# Designing a minibinder for a hemerythrin-like protein

Our target is a hemerythrin-like domain-containing protein from Actinomycetes.

Target sequence: MITDDDLTGVRTVHAGLRAEFGRLADVFAQPRDPAHADLLEEQLALVLALLHDHHRHEDDHLWPLLLGGVPSSKAELDELEVEHGELDPLIAAVADSTRPRDERALALAELQLFLRRHVDHEERVAFPLMLRVLTPEHLAADRRKAVADFRRHGVALVFGWLASCLDDDLLAKSMAEQPLLVRVLFRLFWWPSYQRRFRELYGTAATVPASALSGAR

Starting binder, our first template: GRAGRMRMKRFFLRWARGIYRWHDKHGRYDNADLTLFVIDTLEDIDDNDRDLKAVREALEDLHRKMKE

Co-folded model of the target and the binder:
Amino acid sequence: MITDDDLTGVRTVHAGLRAEFGRLADVFAQPRDPAHADLLEEQLALVLALLHDHHRHEDDHLWPLLLGGVPSSKAELDELEVEHGELDPLIAAVADSTRPRDERALALAELQLFLRRHVDHEERVAFPLMLRVLTPEHLAADRRKAVADFRRHGVALVFGWLASCLDDDLLAKSMAEQPLLVRVLFRLFWWPSYQRRFRELYGTAATVPASALSGAR
Amino acid sequence: GRAGRMRMKRFFLRWARGIYRWHDKHGRYDNADLTLFVIDTLEDIDDNDRDLKAVREALEDLHRKMKE
């Protein structure tokens, strides 16, 4: 069976999604110039796609595994799935570039607040079930699917984003587990590129986590 | 110069795609995935001699692995 330490990856993604939507909600309404507006749209598209992939994986694969292992969890898992559906109109409003920017920004603020409550609820319900049901083989399969998704969005961008969600100790541990070529590409190219992007997005308007500003340590 | 570095980048992309297809065709999926990471990286980097040297070394390694 897996241990609580095996949930660190999911906790990191959840914390990253909360933080990214929060940062976007703070700055989306008033871009500095057209180039910044374009970059904000790119970041928004990225994080909405990551959220969609995360929820789709949960609804299609993870929740059914948990339900099969703990049938009494059905009502609680159904509530989480309903919450994913309640996000859909907010996601659609935010993603619709034909809407006035102020309406999209209000939808983004609502989405960010709803997501915080949803992720808290999900962690209270699903994490105990995952510890009871999931095996190391399940986690390995999930990692393979995640790599395939990273290629669709750009491996440099998504690895940089994930690194920005880790503190220095976890980043060092995660990198030590990677093939040498990945570590070299990350240190020389992916991480410096993401740090520049992050500063362009948020460096004058938002508090940047220390791990997002520091070079690889 | 800059024109030479752009031609070198296009050459490296063609070379990397050939390496990728070889590893993929022969079931070397870990190496094929690593080659895709190099392709993605090469498409994103600015043209400078240090970065192109690092990419060349990565492609040389993946090319050698075709013979293992």
């Amino acid at each position: 069976m897996i241990t609580d330490d095996d949930l660190t990856g999911v906790r990191t993604v959840h914390a990253g999604l909360r933080a990214e939507f929060g940062r976007l909600a703070d700055v989306f309404a008033q871009p500095r110039d057209p180039a910044h507006a374009d970059l904000l749209e790119e970041q928004l598209a990225l994080v909405l796609a990551l959220l969609h992939d995360h929820h789709r994986h949960e609804d299609d694969h993870l929740w059914p595994l948990l339900l099969g292992g703990v049938p009494s969890s059905k009502a609680e898992l159904d509530e989480l799935e309903v919450e994913h559906g309640e996000l859909d109109p907010l996601i659609a409003a935010v993603a619709d570039s034909t809407r006035p920017r102020d309406e999209r920004a209000l939808a983004l603020a609502e989405l960010q607040l709803f997501l915080r409550r949803h992720v808290d609820h999900e962690e209270r319900v699903a994490f105990p079930l995952m510890l009871r049901v999931l095996t190391p083989e399940h986690l390995a399969a999930d990692r393979r699917k995640a790599v395939a998704d990273f290629r669709r969005h750009g491996v440099a961008l998504v690895f940089g984003w994930l690194a920005s969600c880790l503190d220095d100790d976890l980043l060092a541990k995660s990198m030590a587990e990677q093939p040498l070529l990945v570590r070299v590409l990350f240190r020389l190219f992916w991480w410096p590129s993401y740090q520049r992007r992050f500063r362009e997005l948020y460096g004058t308007a938002a508090t940047v986590p220390a791990s997002a500003l520091s070079g690889a340590r | 110069g800059r024109a030479g570095r752009m031609r070198m980048k296009r050459f490296f992309l063609r070379w990397a795609r050939g390496i990728y297809r070889w590893h993929d065709k022969h079931g070397r999926y870990d190496n094929a995935d690593l080659t895709l990471f190099v392709i993605d990286t090469l498409e994103d980097i600015d043209d400078n001699d240090r970065d192109l040297k690092a990419v060349r070394e990565a492609l040389e390694d993946l090319h050698r692995k075709m013979k293992e």

All the structures and binding effects here are computed estimates, which only experiments could confirm.

## Around the target's Phe189 and Trp190

We begin in the binder's third helix. With Asp51Gln introduced, predicted affinity for the target falls sharply. In the template, Asp51 rests against the target's Phe189, whereas the variant cannot be placed on the target with any confidence. Glutamine removes a charge and lengthens the side chain, but that contact alone does not explain so large a loss. We keep the template.

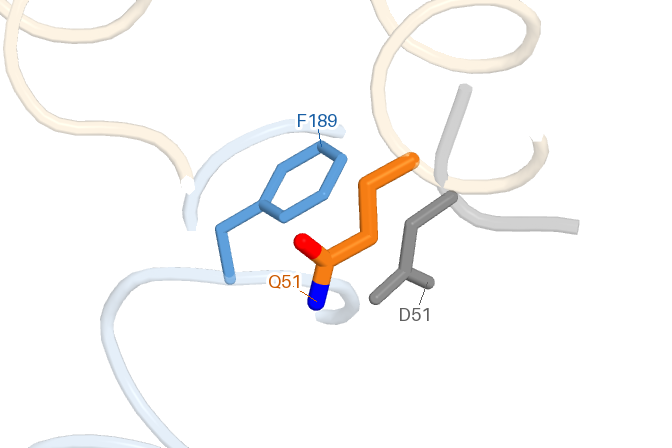
Asp51Gln beside the target's Phe189, with the old side chain in gray, the new one in orange and the target's residues in blue. These views use one predicted model apiece and draw its polar contacts as dashes; the text follows the consensus of the predictions, so the two can differ.

Now to the second helix. Following Leu34Tyr/Thr41Ile, the binder is predicted to bind far more weakly. Leu34 normally lies against the target's Leu181, while Thr41 touches the target's Phe189 and hydrogen-bonds to its Trp190. Tyrosine needs more room, and isoleucine has no hydroxyl to offer. Either could matter, but the variant has no reliable bound structure to inspect.

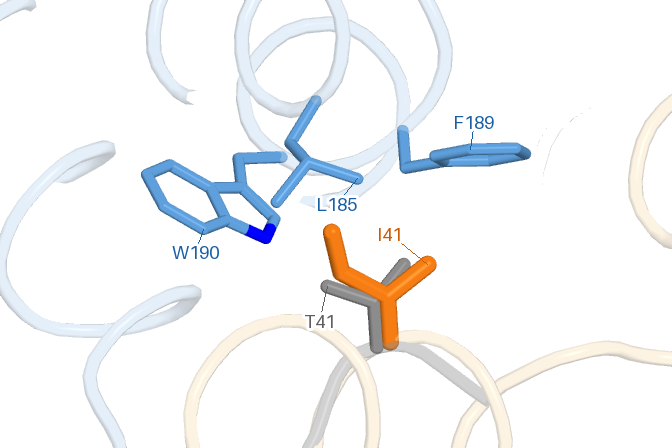
Thr41Ile near the target's Leu185, Phe189 and Trp190, with the variant laid onto the template's pose.

The modelled interaction of the Phe37Asp/Asp51Phe variant loses a great deal of strength against the template. The binder's Phe37, on the second helix, sits among the target's Val155, Phe159, Val182 and Trp190. Burying a carboxylate in such greasy surroundings is probably costly. However, position 51 changes beside the target's Phe189 at the same time, and no convincing complex emerges, so we cannot divide the blame.

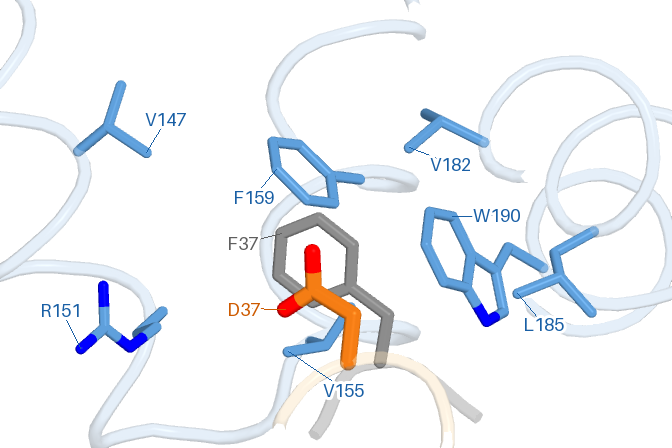
Phe37Asp among target residues including Val155, Phe159, Val182 and Trp190.

The next step is Phe37Leu alone, and the prediction is unfavorable. Leucine is still hydrophobic, but it is smaller and has no flat ring. The variant's placement is uncertain, so we can only infer that leucine covers less of the patch between the target's Val155 and Trp190.

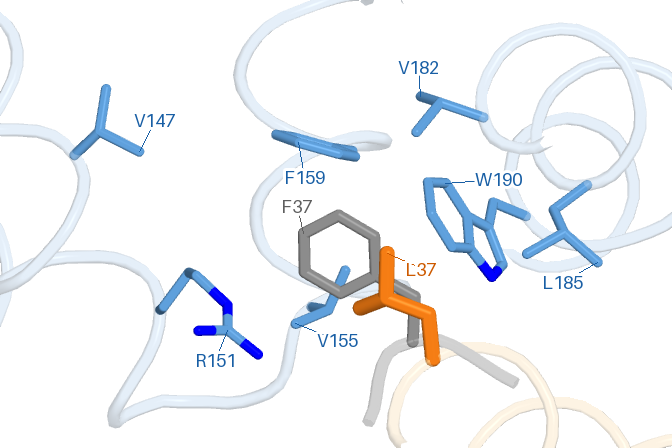
Phe37Leu with the surrounding target residues, including Val155, Phe159, Val182 and Trp190.

With Thr41Phe/Asp51Leu introduced, computed affinity drops steeply. Both binder positions border the target's Phe189, and both trade a polar side chain for a hydrophobic one. Phenylalanine cannot make threonine's hydrogen bond to the target's Trp190 and may crowd the site, though we have no trustworthy structure to check. The starting binder is still our template.

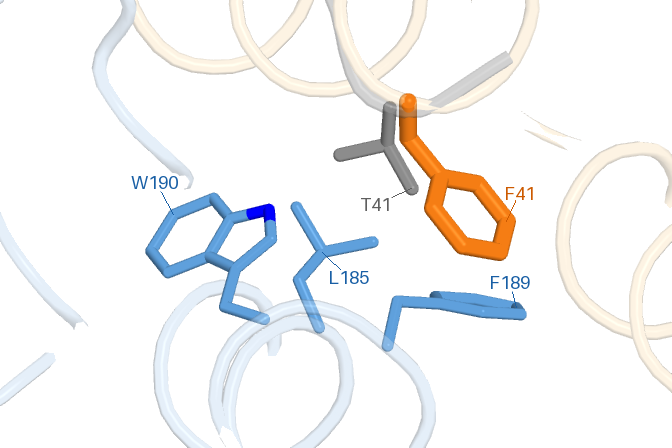
Thr41Phe, laid onto the template's pose, with the target's Leu185, Phe189 and Trp190.

## The target's Leu181 and Arg151

Following Ala58Leu, in the third helix, the binder is predicted to bind far more strongly. Alanine only grazes the target's Leu181, whereas leucine settles against Leu181, Val184 and Leu185 on that target helix. Elsewhere, the binder's Val38 gains contact with the target's Leu181, and the binder's Asp40 leaves the target's Val155. This single edit earns the credit, probably because a longer hydrophobic side chain fills space that a methyl group leaves open. The variant becomes our template.

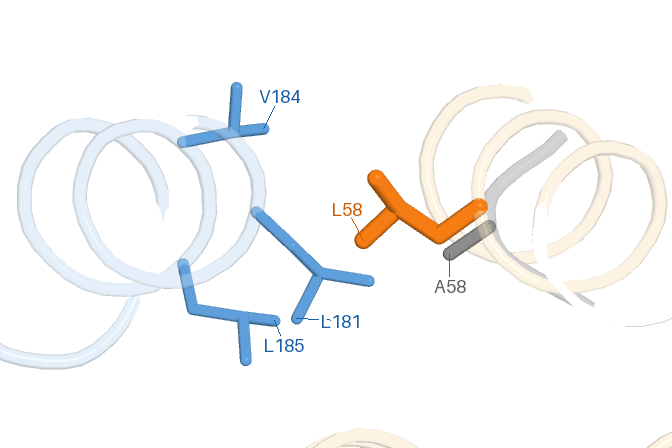
Ala58Leu facing the target's Leu181, Val184 and Leu185.

The Leu36Trp/Leu62Tyr variant makes a much weaker modelled interaction than this new template. Each position keeps its partner: 36, on the second helix, still meets the target's Arg151, and 62, on the third, still meets its Leu181. But the binder's Asp40 gives up a salt bridge with that arginine and hydrogen-bonds to the backbone of the target's Val155, while the binder's Asp33 pairs with the arginine instead. The bulky rings may be forcing a poorer fit, and we set them aside.

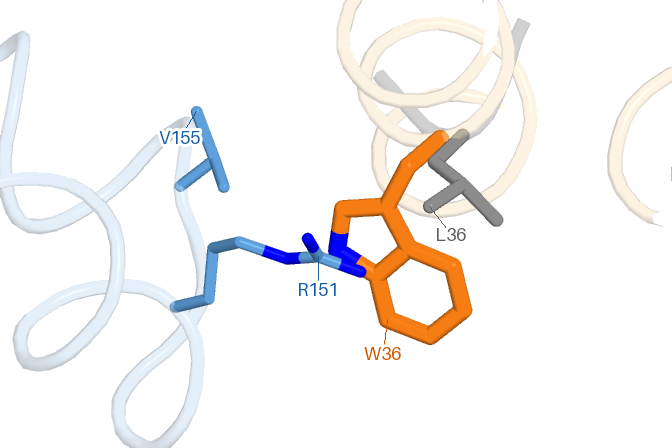
Leu36Trp next to the target's Arg151 and Val155.

For Leu36Ile/Asp40Tyr, the prediction is strongly unfavorable. Isoleucine at 36 loses leucine's contact with the target's Arg151 and finds no lasting replacement. Tyrosine at 40 leans on the target's Val155, but gives up the salt bridge. Both positions thus let go of the same arginine, which suggests that its long stem and charged tip are worth holding.

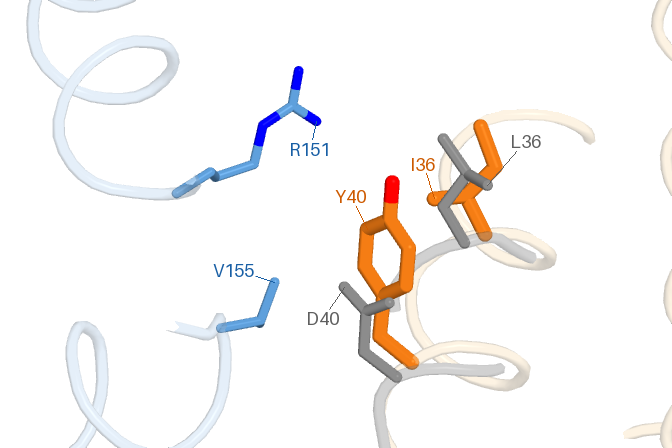
Leu36Ile/Asp40Tyr with the target's Arg151 and Val155.

## The binder's loop and its flanking helices

With Ile45Ser/Asp47Pro introduced in the loop between the second and third helices, predicted affinity rises. Serine keeps the contact that isoleucine has with the target's Phe189, and proline just brushes that ring, where aspartate has no steady partner. Such small contact changes explain little. Proline may stiffen the loop, but this step does not separate the edits. We carry both into the template.

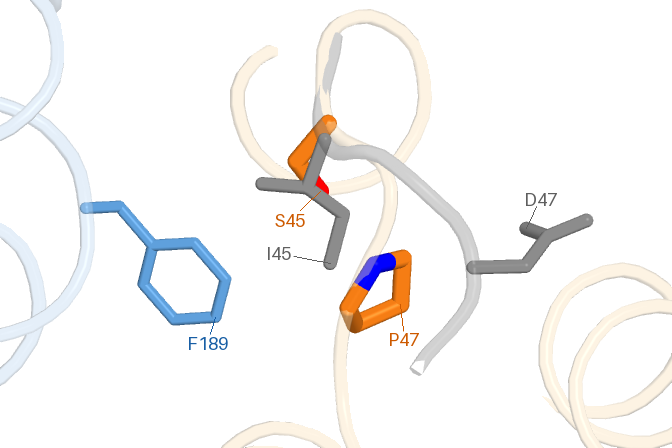
Ile45Ser/Asp47Pro beside the target's Phe189.

Following Phe37Tyr/Thr41Phe, we expect far weaker binding. In the current template, Phe37 reaches the target's Val147 and Arg151 as well as its earlier partners, and Thr41 also touches the target's Leu185. The edits put a hydroxyl into a largely nonpolar site and remove the one that bonds to the target's Trp190. Either might hurt, and no dependable bound arrangement emerges to tell us which.

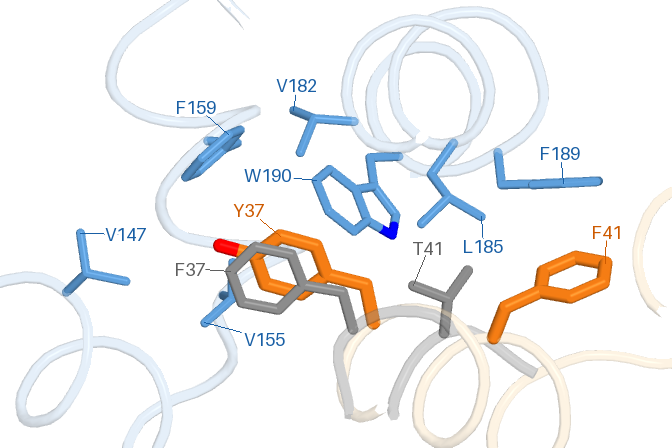
Phe37Tyr/Thr41Phe among target residues including Val155, Phe159, Leu185, Phe189 and Trp190.

The computed interaction of the Arg50Tyr/Leu62Pro variant falls far short of the template's. The template's Arg50 has no steady target contact, while its Leu62 lies on the target's Leu181. Both belong to the third helix, where proline would remove a backbone hydrogen bond and could distort the fold. That is a plausible cause, but the edits come together and the variant's position on the target is unresolved.

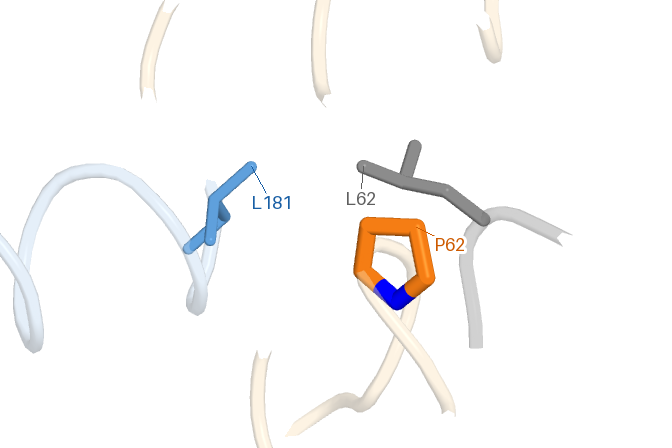
Leu62Pro opposite the target's Leu181.

## Around the target's Pro179 and Leu181

The next step, Leu34Ile, is predicted to be strongly unfavorable. Like leucine, isoleucine touches the target's Pro179 and Leu181. The differences appear elsewhere: the binder's Val38 shifts from the target's Leu181 to its Leu185, and the binder's Ser45 loses the target's Phe189. Branching closer to the backbone may change how the whole helix sits. Notice that equal size and similar chemistry do not make residues interchangeable.

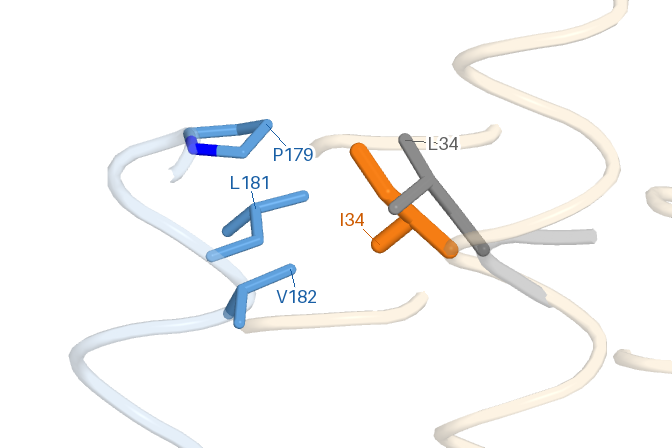
Leu34Ile with the target's Pro179, Leu181 and Val182.

With Leu34Gly/Leu58Phe introduced, modelled affinity falls a long way. Glycine loses the target's Pro179 and hardly reaches its Leu181. Phenylalanine at 58 keeps the target's Leu181 and Leu185 and adds Val184, which leucine misses in this template, but the binder's Leu62 comes away from Leu181. Poorer coverage of that target leucine may be the cost, though we cannot judge either edit alone. The template stays.

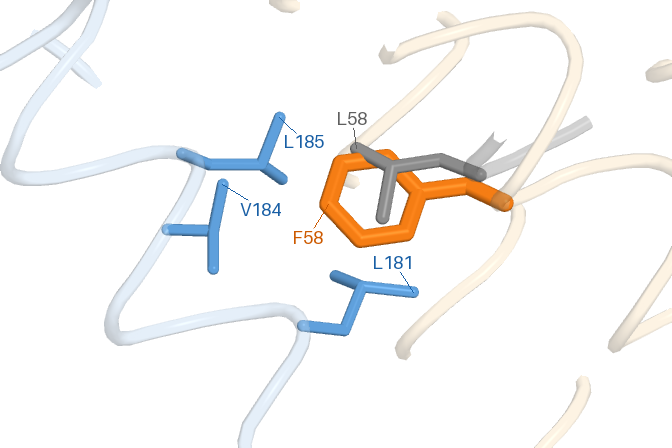
Leu58Phe facing the target's Leu181, Val184 and Leu185.

## From the target's Val155 to its Leu188 and Phe189

Following Phe37Leu/Pro47Val, the binder is expected to bind more weakly. Leucine at 37 retains the target's Val155 and Trp190 but loses its Val147, Arg151, Phe159 and Val182, which fits our earlier inference about coverage. In the loop, valine sits more fully on the target's Phe189 than proline does, while the binder's Ser45 loses that contact. We keep neither edit.

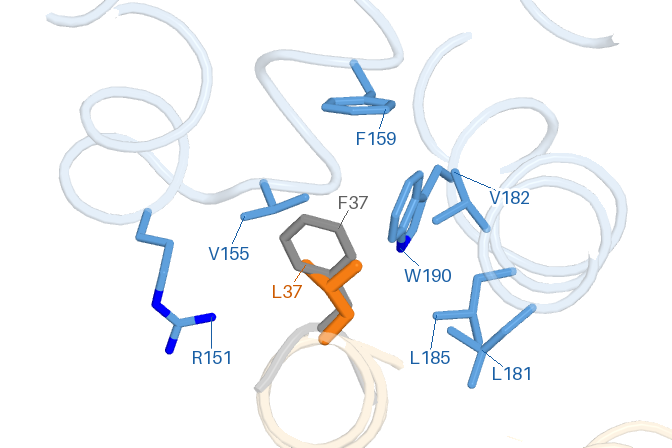
Phe37Leu amid target residues including Arg151, Val155, Phe159, Val182 and Trp190.

The predicted interaction of the Gly18Ala/Asp51Gln variant gains strength over the template. Glutamine at 51 stays against the target's Phe189 and adds a hydrogen bond to the backbone of its Leu188. Position 18 has no steady target contact before or after, though alanine may stabilize the binder's first helix. Recall that Asp51Gln alone fares very badly in the starting binder. The edits adopted since may position it differently, or Gly18Ala may supply the gain. We keep both.

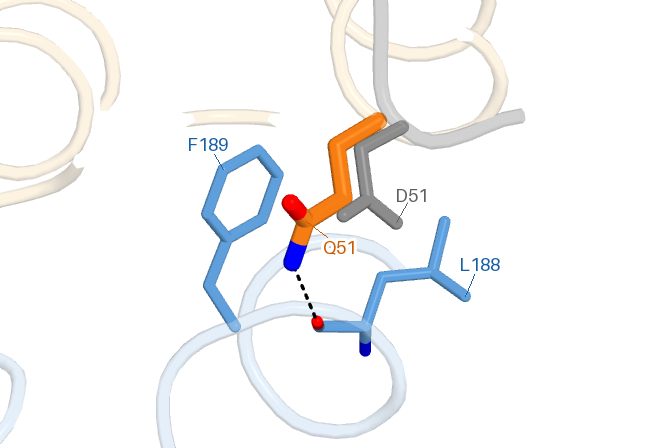
Asp51Gln beside the target's Leu188 and Phe189.

## The whole interface

That gives us the best design of the series, Gly18Ala/Ile45Ser/Asp47Pro/Asp51Gln/Ala58Leu. Its interface is confidently modelled, and it is predicted to bind far better than the starting binder.

Final sequence: GRAGRMRMKRFFLRWARAIYRWHDKHGRYDNADLTLFVIDTLEDSDPNDRQLKAVRELLEDLHRKMKE

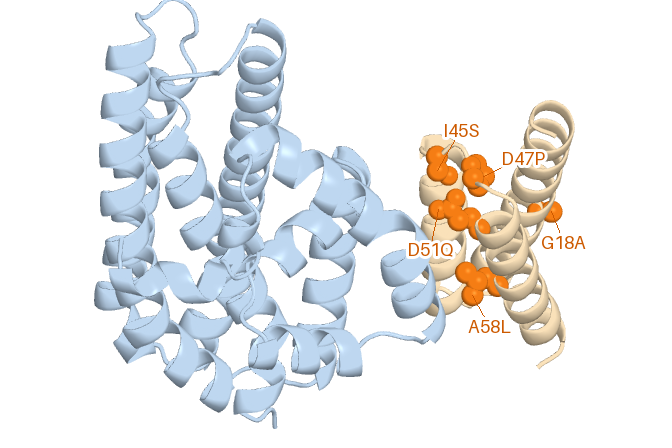
The final complex, with the target in pale blue, the binder in pale orange and the side chains that differ from the start as orange spheres.

So what does this target want? The predictions favor closely fitted hydrophobic side chains: leucines at binder positions 34, 58 and 62, joined by Val38, around the target's Leu181, and phenylalanine at 37 against its Val155, Phe159, Val182 and Trp190.

Around that core, they favor polar partners. The binder's Thr41 hydrogen-bonds to the target's Trp190, Asp40 and Leu36 hold the target's Arg151, and Asp33 pairs with the target's Arg144. Serine at 45 with proline at 47 is favored as a pair, as is glutamine at 51 with alanine at 18 once the other edits are in place.

The predictions argue against leucine at 37, isoleucine at 34 and a side chain as short as alanine at 58. Less directly, because those edits come in pairs, they discourage polar groups at 37, glycine at 34, losing the hydroxyl at 41 or the charge at 40, bulky rings at 36 and 62, and proline within the third helix. On this surface, a hydrophobic side chain is favored only where its shape also fits.